# Reading a nanobody interface with plastocyanin

The target was plastocyanin, with this sequence: MTLLTRRATLRLAATSFALPLAAAMARADGHATNHTVVIKDFAFTPANLQIKAGDTVTWVNQDSAQHSAWESTNNAFDIGLLSTGQSASLTFARAGAFNYRCRPHGNMRGSITIS

The starting binder was this nanobody, numbered sequentially along the chain rather than by an antibody scheme: QVQLVESGGGLVQAGGSLRLSCAASGRTFSIYLMGWYRQAPGKQRELVAAINRNGITSYGDFVKGRFTISRGNAKNTVYLQMNSLSVEDTAVYYCAAGDKFGKGYSMSDEESYDYWGQGTQVTVSS

Predicted starting complex, target first:
């Protein structure tokens, strides 16, 4: 278990596992993972991401243009516009699937499947 | 049109836990986003945790897995479970709610939140 993720640095066993059972269920782990989606060349990489319930997705914009990740069909999420080098993270607690796009660039598309 | 009432704040020793509650009333069925911000004296207000209608959450970097936001069954109440508290967590904690759909704001932008509670004091003693 690494100390280098935002969640991992807080969870490096310095915190006891005496958390209530409900809190442990809400985290769905010992093994929650942070997944990085790089935004570069007007594309999401990976474009199609598979994660487990309780995992976090972090988008990092490496383009000079602003980009977002927006689930536009149901407005289930929008991470907002990221300038160069900015990042945003969302945690997906429930199984499901989302297709998303960049708000200003409709041909930039990605998907997240949560199991 | 929406009122937010926080509860659960107080004094706790370092290493301890608190659970904050926020109940929304009024015209709540349009609320897309609920969350918690905090402000310590002399500091800017900062995101602690946010949750939207789909159960998607976002946390401030300083949370580092110690806090968990959740919604109650009626979906007009949110909770913040705060574990492993330290003196640096001492602040006024504000419940916030927003009903701005599809405007390009993130869950962490204060502009996403139209309604704010009065705040509840959390004090962590060493």
């Amino acid at each position: 278990m690494t100390l280098l993720t935002r969640r991992a640095t807080l969870r490096l066993a310095a915190t006891s596992f005496a958390l209530p059972l409900a809190a442990a269920m809400a985290r769905a782990d010992g093994h929650a993972t942070n997944h990085t989606v790089v935004i570069k060349d007007f594309a999401f990489t990976p474009a199609n991401l598979q994660i487990k319930a309780g995992d976090t997705v972090t988008w990092v914009n490496q383009d000079s243009a602003q980009h977002s990740a927006w689930e536009s069909t149901n407005n289930a999420f929008d991470i907002g516009l990221l300038s160069t080098g900015q990042s945003a993270s969302l945690t997906f607690a429930r199984a499901g699937a989302f297709n998303y796009r960049c708000r200003p660039h409709g041909n930039m598309r990605g998907s997240i499947t949560i199991s | 049109q929406v009122q937010l009432v926080e509860s659960g704040g107080g004094l706790v020793q370092a290493g301890g836990s608190l659970r904050l509650s926020c109940a929304a009333s009024g015209r709540t069925f349009s609320i897309y986003l609920m969350g918690w911000y905090r402000q310590a004296p002399g500091k800017q207000r900062e995101l602690v945790a946010a949750i939207n209608r789909n159960g998607i959450t976002s946390y401030g970097d300083f949370v580092k897995g110690r806090f968990t936001i959740s919604r109650g069954n009626a979906k007009n109440t949110v909770y913040l479970q705060m574990n492993s508290l330290s003196v640096e967590d001492t602040a006024v904690y504000y419940c916030a709610a927003g009903d701005k759909f599809g405007k390009g704001y993130s869950m962490s932008d204060e502009e996403s939140y139209d309604y704010w509670g009065q705040g509840t004091q959390v004090t962590v003693s060493s």

Every structure and binding change described here was computed, not measured.

## The CDR2 backbone and the target's Thr91 to Arg94

The first trial, T57S, gave a predicted gain in binding. Position 57 lay in the binder's second complementarity-determining region (CDR2), where threonine and serine both made a backbone-to-backbone hydrogen bond with Thr91, in a target strand. With the methyl group gone, the binder settled differently: its Gly55 formed a backbone bond with target Ala93 and its Tyr105 met target Asn75, while its Asn54 left target Ala76. The benefit may have come from this repositioning. The Ser57 design became the template, the design on which subsequent mutations were made.

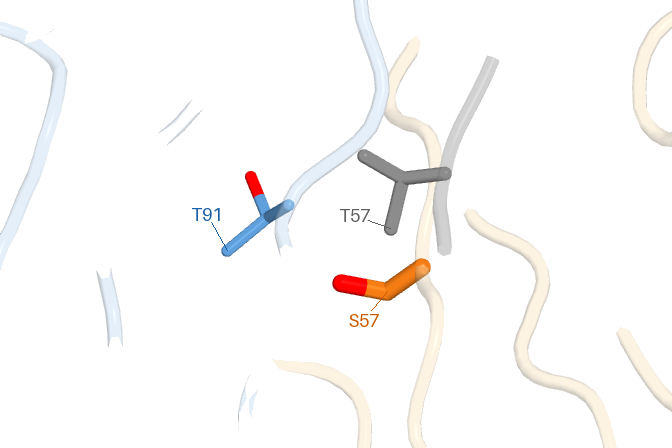
T57S beside target Thr91, with the old side chain in gray, the new one in orange and the target in blue. Only one of the repeated predictions is pictured each time, with dashes for its possible hydrogen bonds; some don't hold up in repeat predictions, and the text doesn't count them.

Next came G55D, which was expected to help greatly. The binder's Asp55 kept the backbone bond to target Ala93 and, in an adjusted pose, rested against the target's loop residue Arg94 and formed a salt bridge with it. Glycine had offered no side chain, so placing a negative carboxylate beside the positive arginine was the likely source of the gain. Asp55 was carried forward.

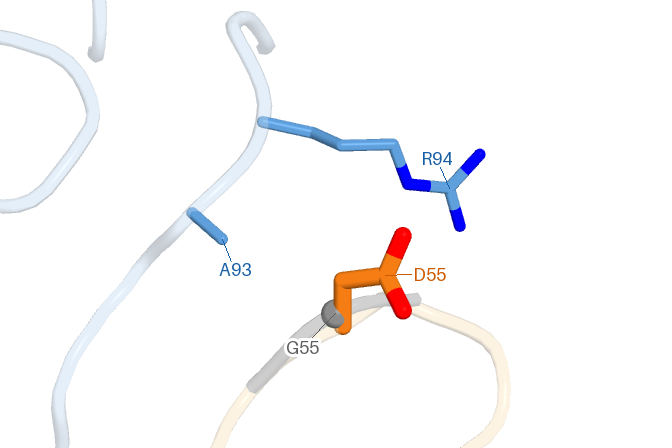
G55D with target Ala93 and Arg94, the old binder superimposed on the new pose.

The third trial combined L33P with the reversion D55G, and the design was predicted to bind more weakly. The binder's position 33, in CDR1, had no consistent target contact as either leucine or proline. Its Gly55 lost both the salt bridge to target Arg94 and the bond to Ala93, although the shifted binder regained the contact between its Asn54 and target Ala76. Removing the charge was a plausible cause, but proline restricts the backbone and could also have contributed. Neither mutation was kept.

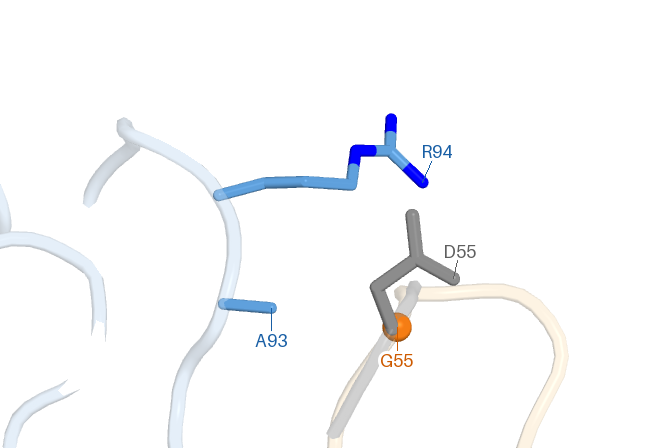
D55G shown with target Ala93 and Arg94.

## Around the target's Ala76 to Gly80 loop, and a site in CDR1

Together, S58M and S106G produced a predicted gain. In CDR2, Ser58 had hydrogen-bonded to the backbone of target Ser89, whereas Met58 lay against the target's hydrophobic Ile79 and Leu90. In CDR3, position 106 only grazed target Asp78, Ile79 and Gly80 before and after, but the pose moved and the binder's neighbouring Met107 gained a backbone-to-backbone bond with Asp78. Either the nonpolar packing or the new bond could have been responsible, and this trial could not separate them. Both mutations entered the template.

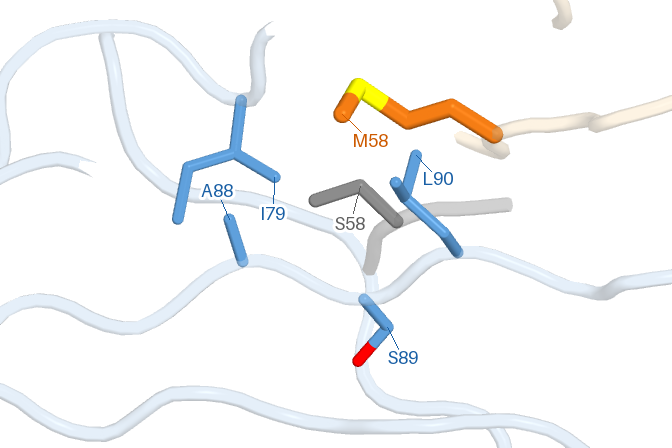
S58M among target Ile79, Ala88, Ser89 and Leu90.

F29D left predicted binding about the same. Replacing an aromatic ring with a charge is a drastic chemical change, and the pose did shift, but neither residue at this CDR1 position held a lasting contact with the target. That probably explained the indifference. The template kept Phe29.

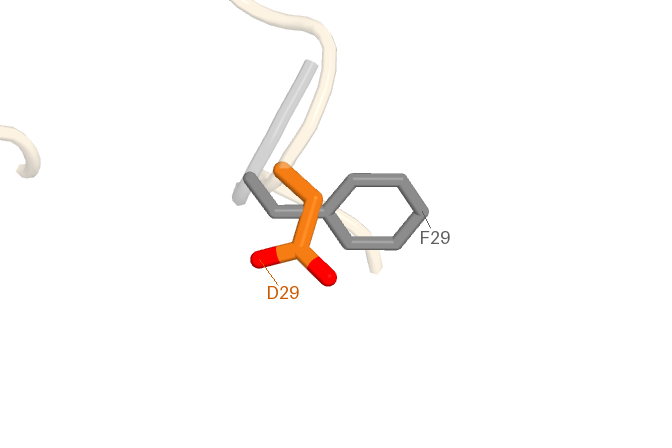
F29D, with no target residue near enough to be drawn.

Pairing N52Y with G106H was expected to hurt. The binder's Asn52 had hydrogen-bonded to the backbone of target Ala76, and Tyr52 instead leaned on Ala76 and Phe77. In CDR3, His106 pressed against target Asp78 and Gly80. As the binder moved, its Asn54 picked up a bond to the Ala76 backbone, but its Arg53, Asp55 and Met107 lost their backbone bonds to target Arg94, Ala93 and Asp78, respectively. The added bulk seemed to have displaced existing hydrogen bonds, though neither mutation could be blamed individually. Both were dropped.

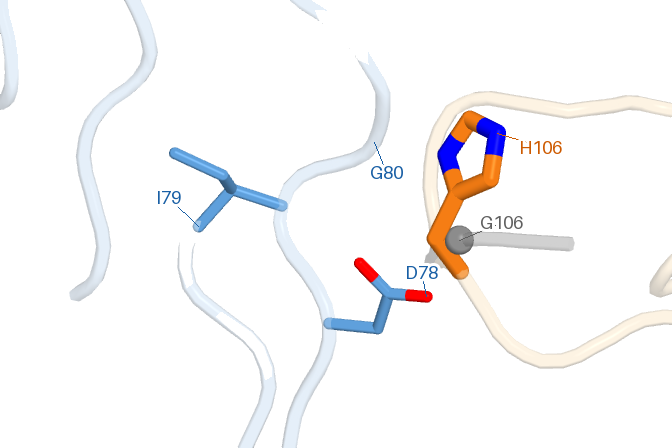
G106H with target Asp78, Ile79 and Gly80, the old binder overlaid on the new pose.

## CDR2 side chains from the target's phenylalanines to Arg94

I56L brought a large predicted loss. The binder's Ile56 had nestled against a hydrophobic cluster on the target, made of Phe77 from a loop and Leu90, Phe92 and Phe98 from strands. In the altered pose, Leu56 still touched Phe77 and Phe92 but no longer reached Leu90 or Phe98. Leucine has the same atoms as isoleucine but branches one carbon farther from the backbone, so the result suggested that this patch was sensitive to shape as well as hydrophobicity. Ile56 stayed.

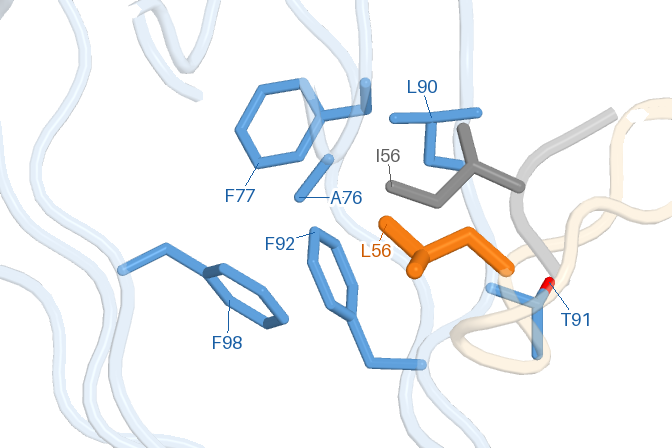
I56L facing target Phe77, Leu90, Phe92 and Phe98.

With S57H, the binder was predicted to bind more weakly. Its backbone bond to target Thr91 survived, although the pose changed, so the contacts offered no direct explanation. Serine had now outperformed both threonine and histidine, which hinted that a small side chain let this stretch of CDR2 sit more comfortably against the target strand. The template retained Ser57.

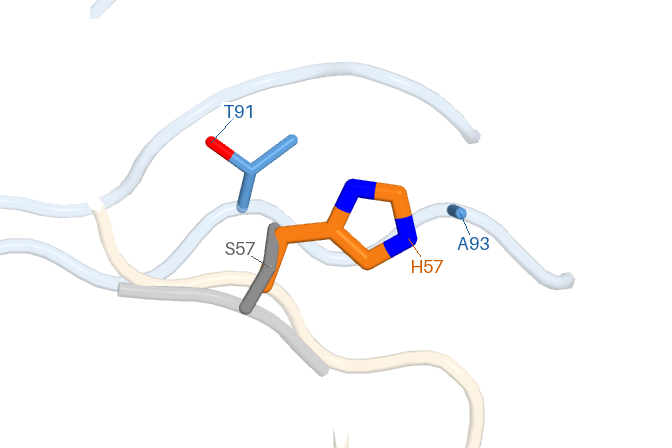
S57H next to target Thr91 and Ala93.

The mutation R53L made no appreciable difference to predicted binding. The binder's residue 53 hydrogen-bonded to target Arg94 through its backbone, which leucine could do as well as arginine. Its side-chain charge apparently mattered little, and the template was left alone.

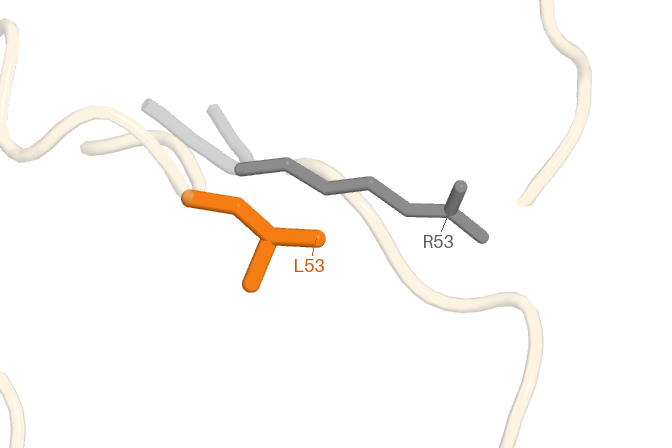
R53L, with no target residue within drawing range.

D55G, this time on its own, gave a predicted loss. The binder's Gly55 preserved the backbone bond to target Ala93, but the packing and salt bridge with Arg94 disappeared. With no second mutation or change of pose to complicate the comparison, this supported the inference that the aspartate side chain itself was valuable. Asp55 remained.

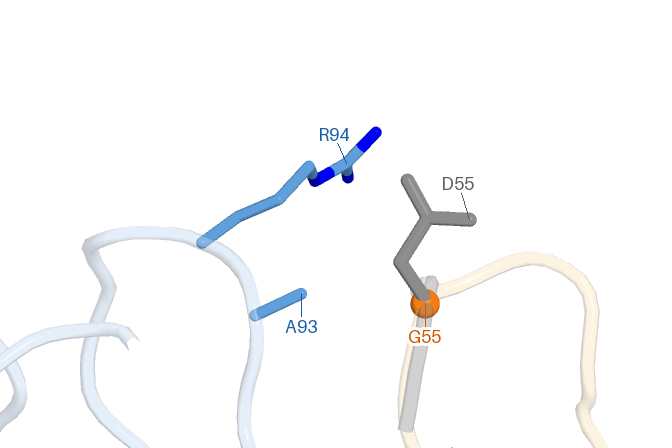
The single mutation D55G near target Ala93 and Arg94.

For I56M, the prediction was essentially unchanged binding. The pose adjusted, and the binder's Met56 reached target Phe77, Leu90, Phe92 and Phe98, as isoleucine had, along with Ala76. Methionine's flexible, unbranched chain could presumably follow a surface that leucine fitted poorly. Covering the whole cluster thus appeared to be what counted, while the extra contact brought no evident advantage. The template kept isoleucine.

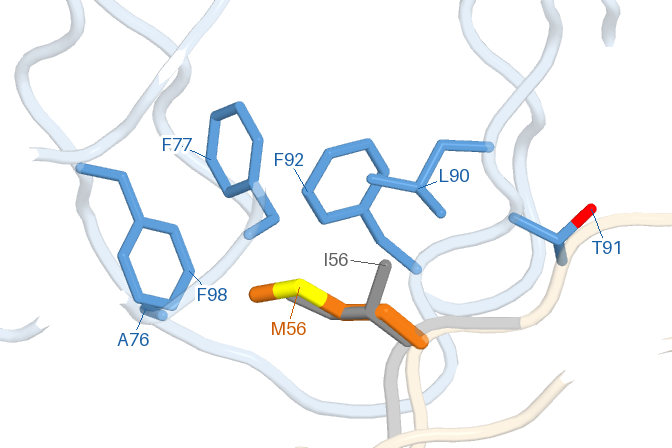
I56M amid target Ala76, Phe77, Leu90, Phe92 and Phe98.

## The target surface at Ile79, Leu90 and Arg103

The reversion M58S was predicted to be roughly neutral. The binder's Ser58 gave up the packing against target Ile79 and Leu90 and recovered its hydrogen bond to the Ser89 backbone, while a shift returned the binder's Asn54 to target Ala76. One kind of interaction seemed to substitute for the other. Because Gly106 was still present, this also suggested that the gain in the fourth trial owed more to S106G than to S58M. With no improvement from reverting, Met58 stayed in the template.

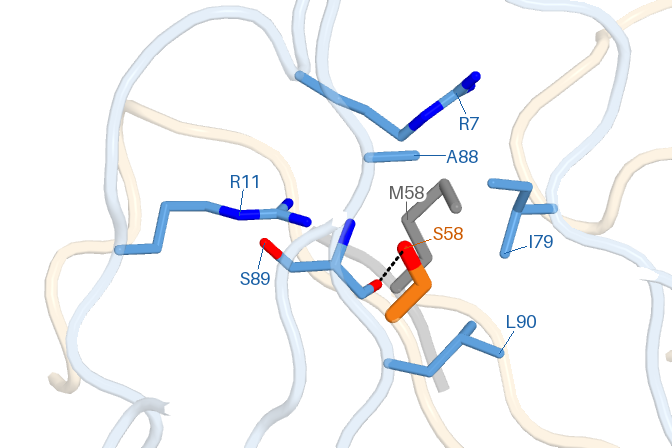
M58S with target residues including Ile79, Ala88, Ser89 and Leu90.

M58Y was expected to hurt binding. In a shifted pose, the binder's Tyr58 touched target Leu90 but not Ile79. Losing Ile79 could hardly be the whole reason, since serine had managed without it. More likely, the rigid ring reproduced neither methionine's fit nor serine's hydrogen bond. The mutation was set aside.

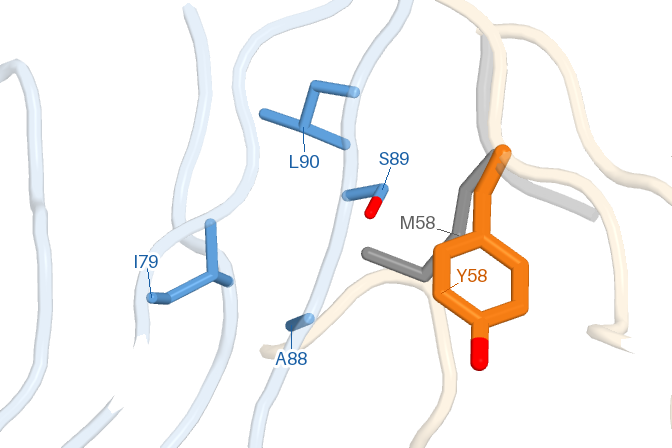
M58Y alongside target Ile79, Ala88, Ser89 and Leu90.

At the same position, M58E was predicted to make the nanobody bind far more weakly. Like tyrosine, Glu58 kept only the contact with target Leu90, but here the binder's movement also broke the backbone bond between its Met107 and target Asp78. A carboxylate is costly to strip of water when it lies against a nonpolar side chain with no positive partner. That cost and the missing bond may together have explained the size of the loss. Met58 was retained.

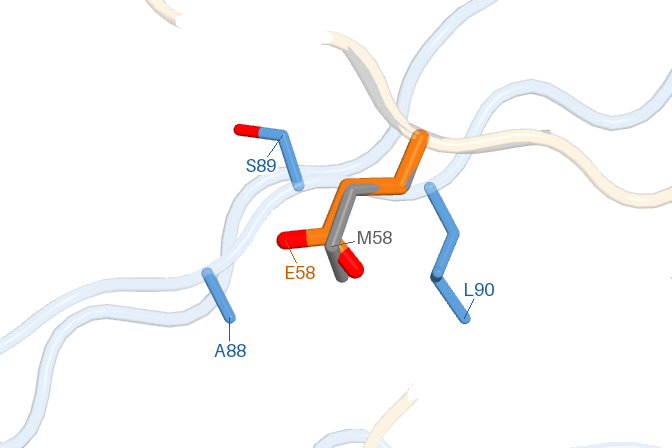
M58E with target Ala88, Ser89 and Leu90, the old binder aligned to the new pose.

G104P had little effect on predicted binding. In the binder's CDR3, Gly104 had only brushed target Asp78 and Arg103, whereas Pro104 sat against Arg103. The loop apparently tolerated the stiffer residue, but the added contact yielded no clear benefit, and proline was not adopted.

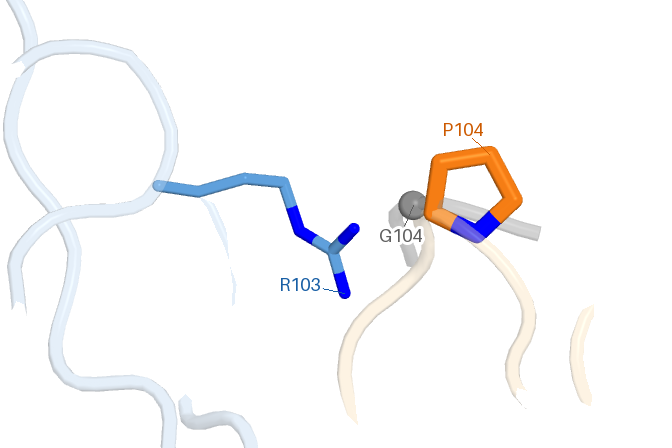
G104P beside target Arg103.

## The interface as a whole

The best design carried G55D, T57S, S58M and S106G. It was predicted to bind far more tightly than the starting nanobody, and its interface was modelled with confidence.

Its sequence was: QVQLVESGGGLVQAGGSLRLSCAASGRTFSIYLMGWYRQAPGKQRELVAAINRNDISMYGDFVKGRFTISRGNAKNTVYLQMNSLSVEDTAVYYCAAGDKFGKGYGMSDEESYDYWGQGTQVTVSS

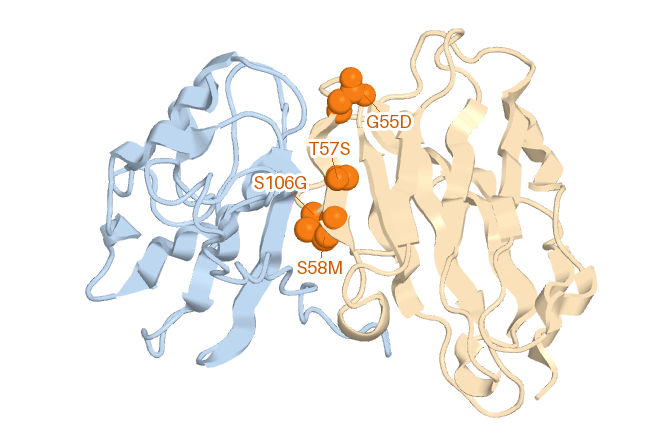
The final complex, with the target in pale blue, the binder in pale orange and the side chains that differ from the start as orange spheres.

The predictions favored an interface carried mainly by the binder's CDR2. Position 55 did better with a negatively charged aspartate facing target Arg94. Position 56 needed a hydrophobic side chain able to span target Phe77, Leu90, Phe92 and Phe98, which isoleucine and methionine both did. Small serine was preferred at 57, and either methionine or serine suited 58. In CDR3, the evidence pointed less directly to glycine at 106.

Beneath these side-chain preferences lay backbone hydrogen bonds, from the binder's Arg53 and Asn54 to target Arg94, and from its Asp55, Ser57 and Met107 to target Ala93, Thr91 and Asp78, respectively. The binder's Asn52 also bonded to the target backbone at Ala76. Binder positions 29, 53 and 104 each tolerated the one substitution tried. The predictions argued against glycine at 55, leucine at 56, histidine at 57, bulky rings at 52 and 106 together, and tyrosine or especially glutamate at 58.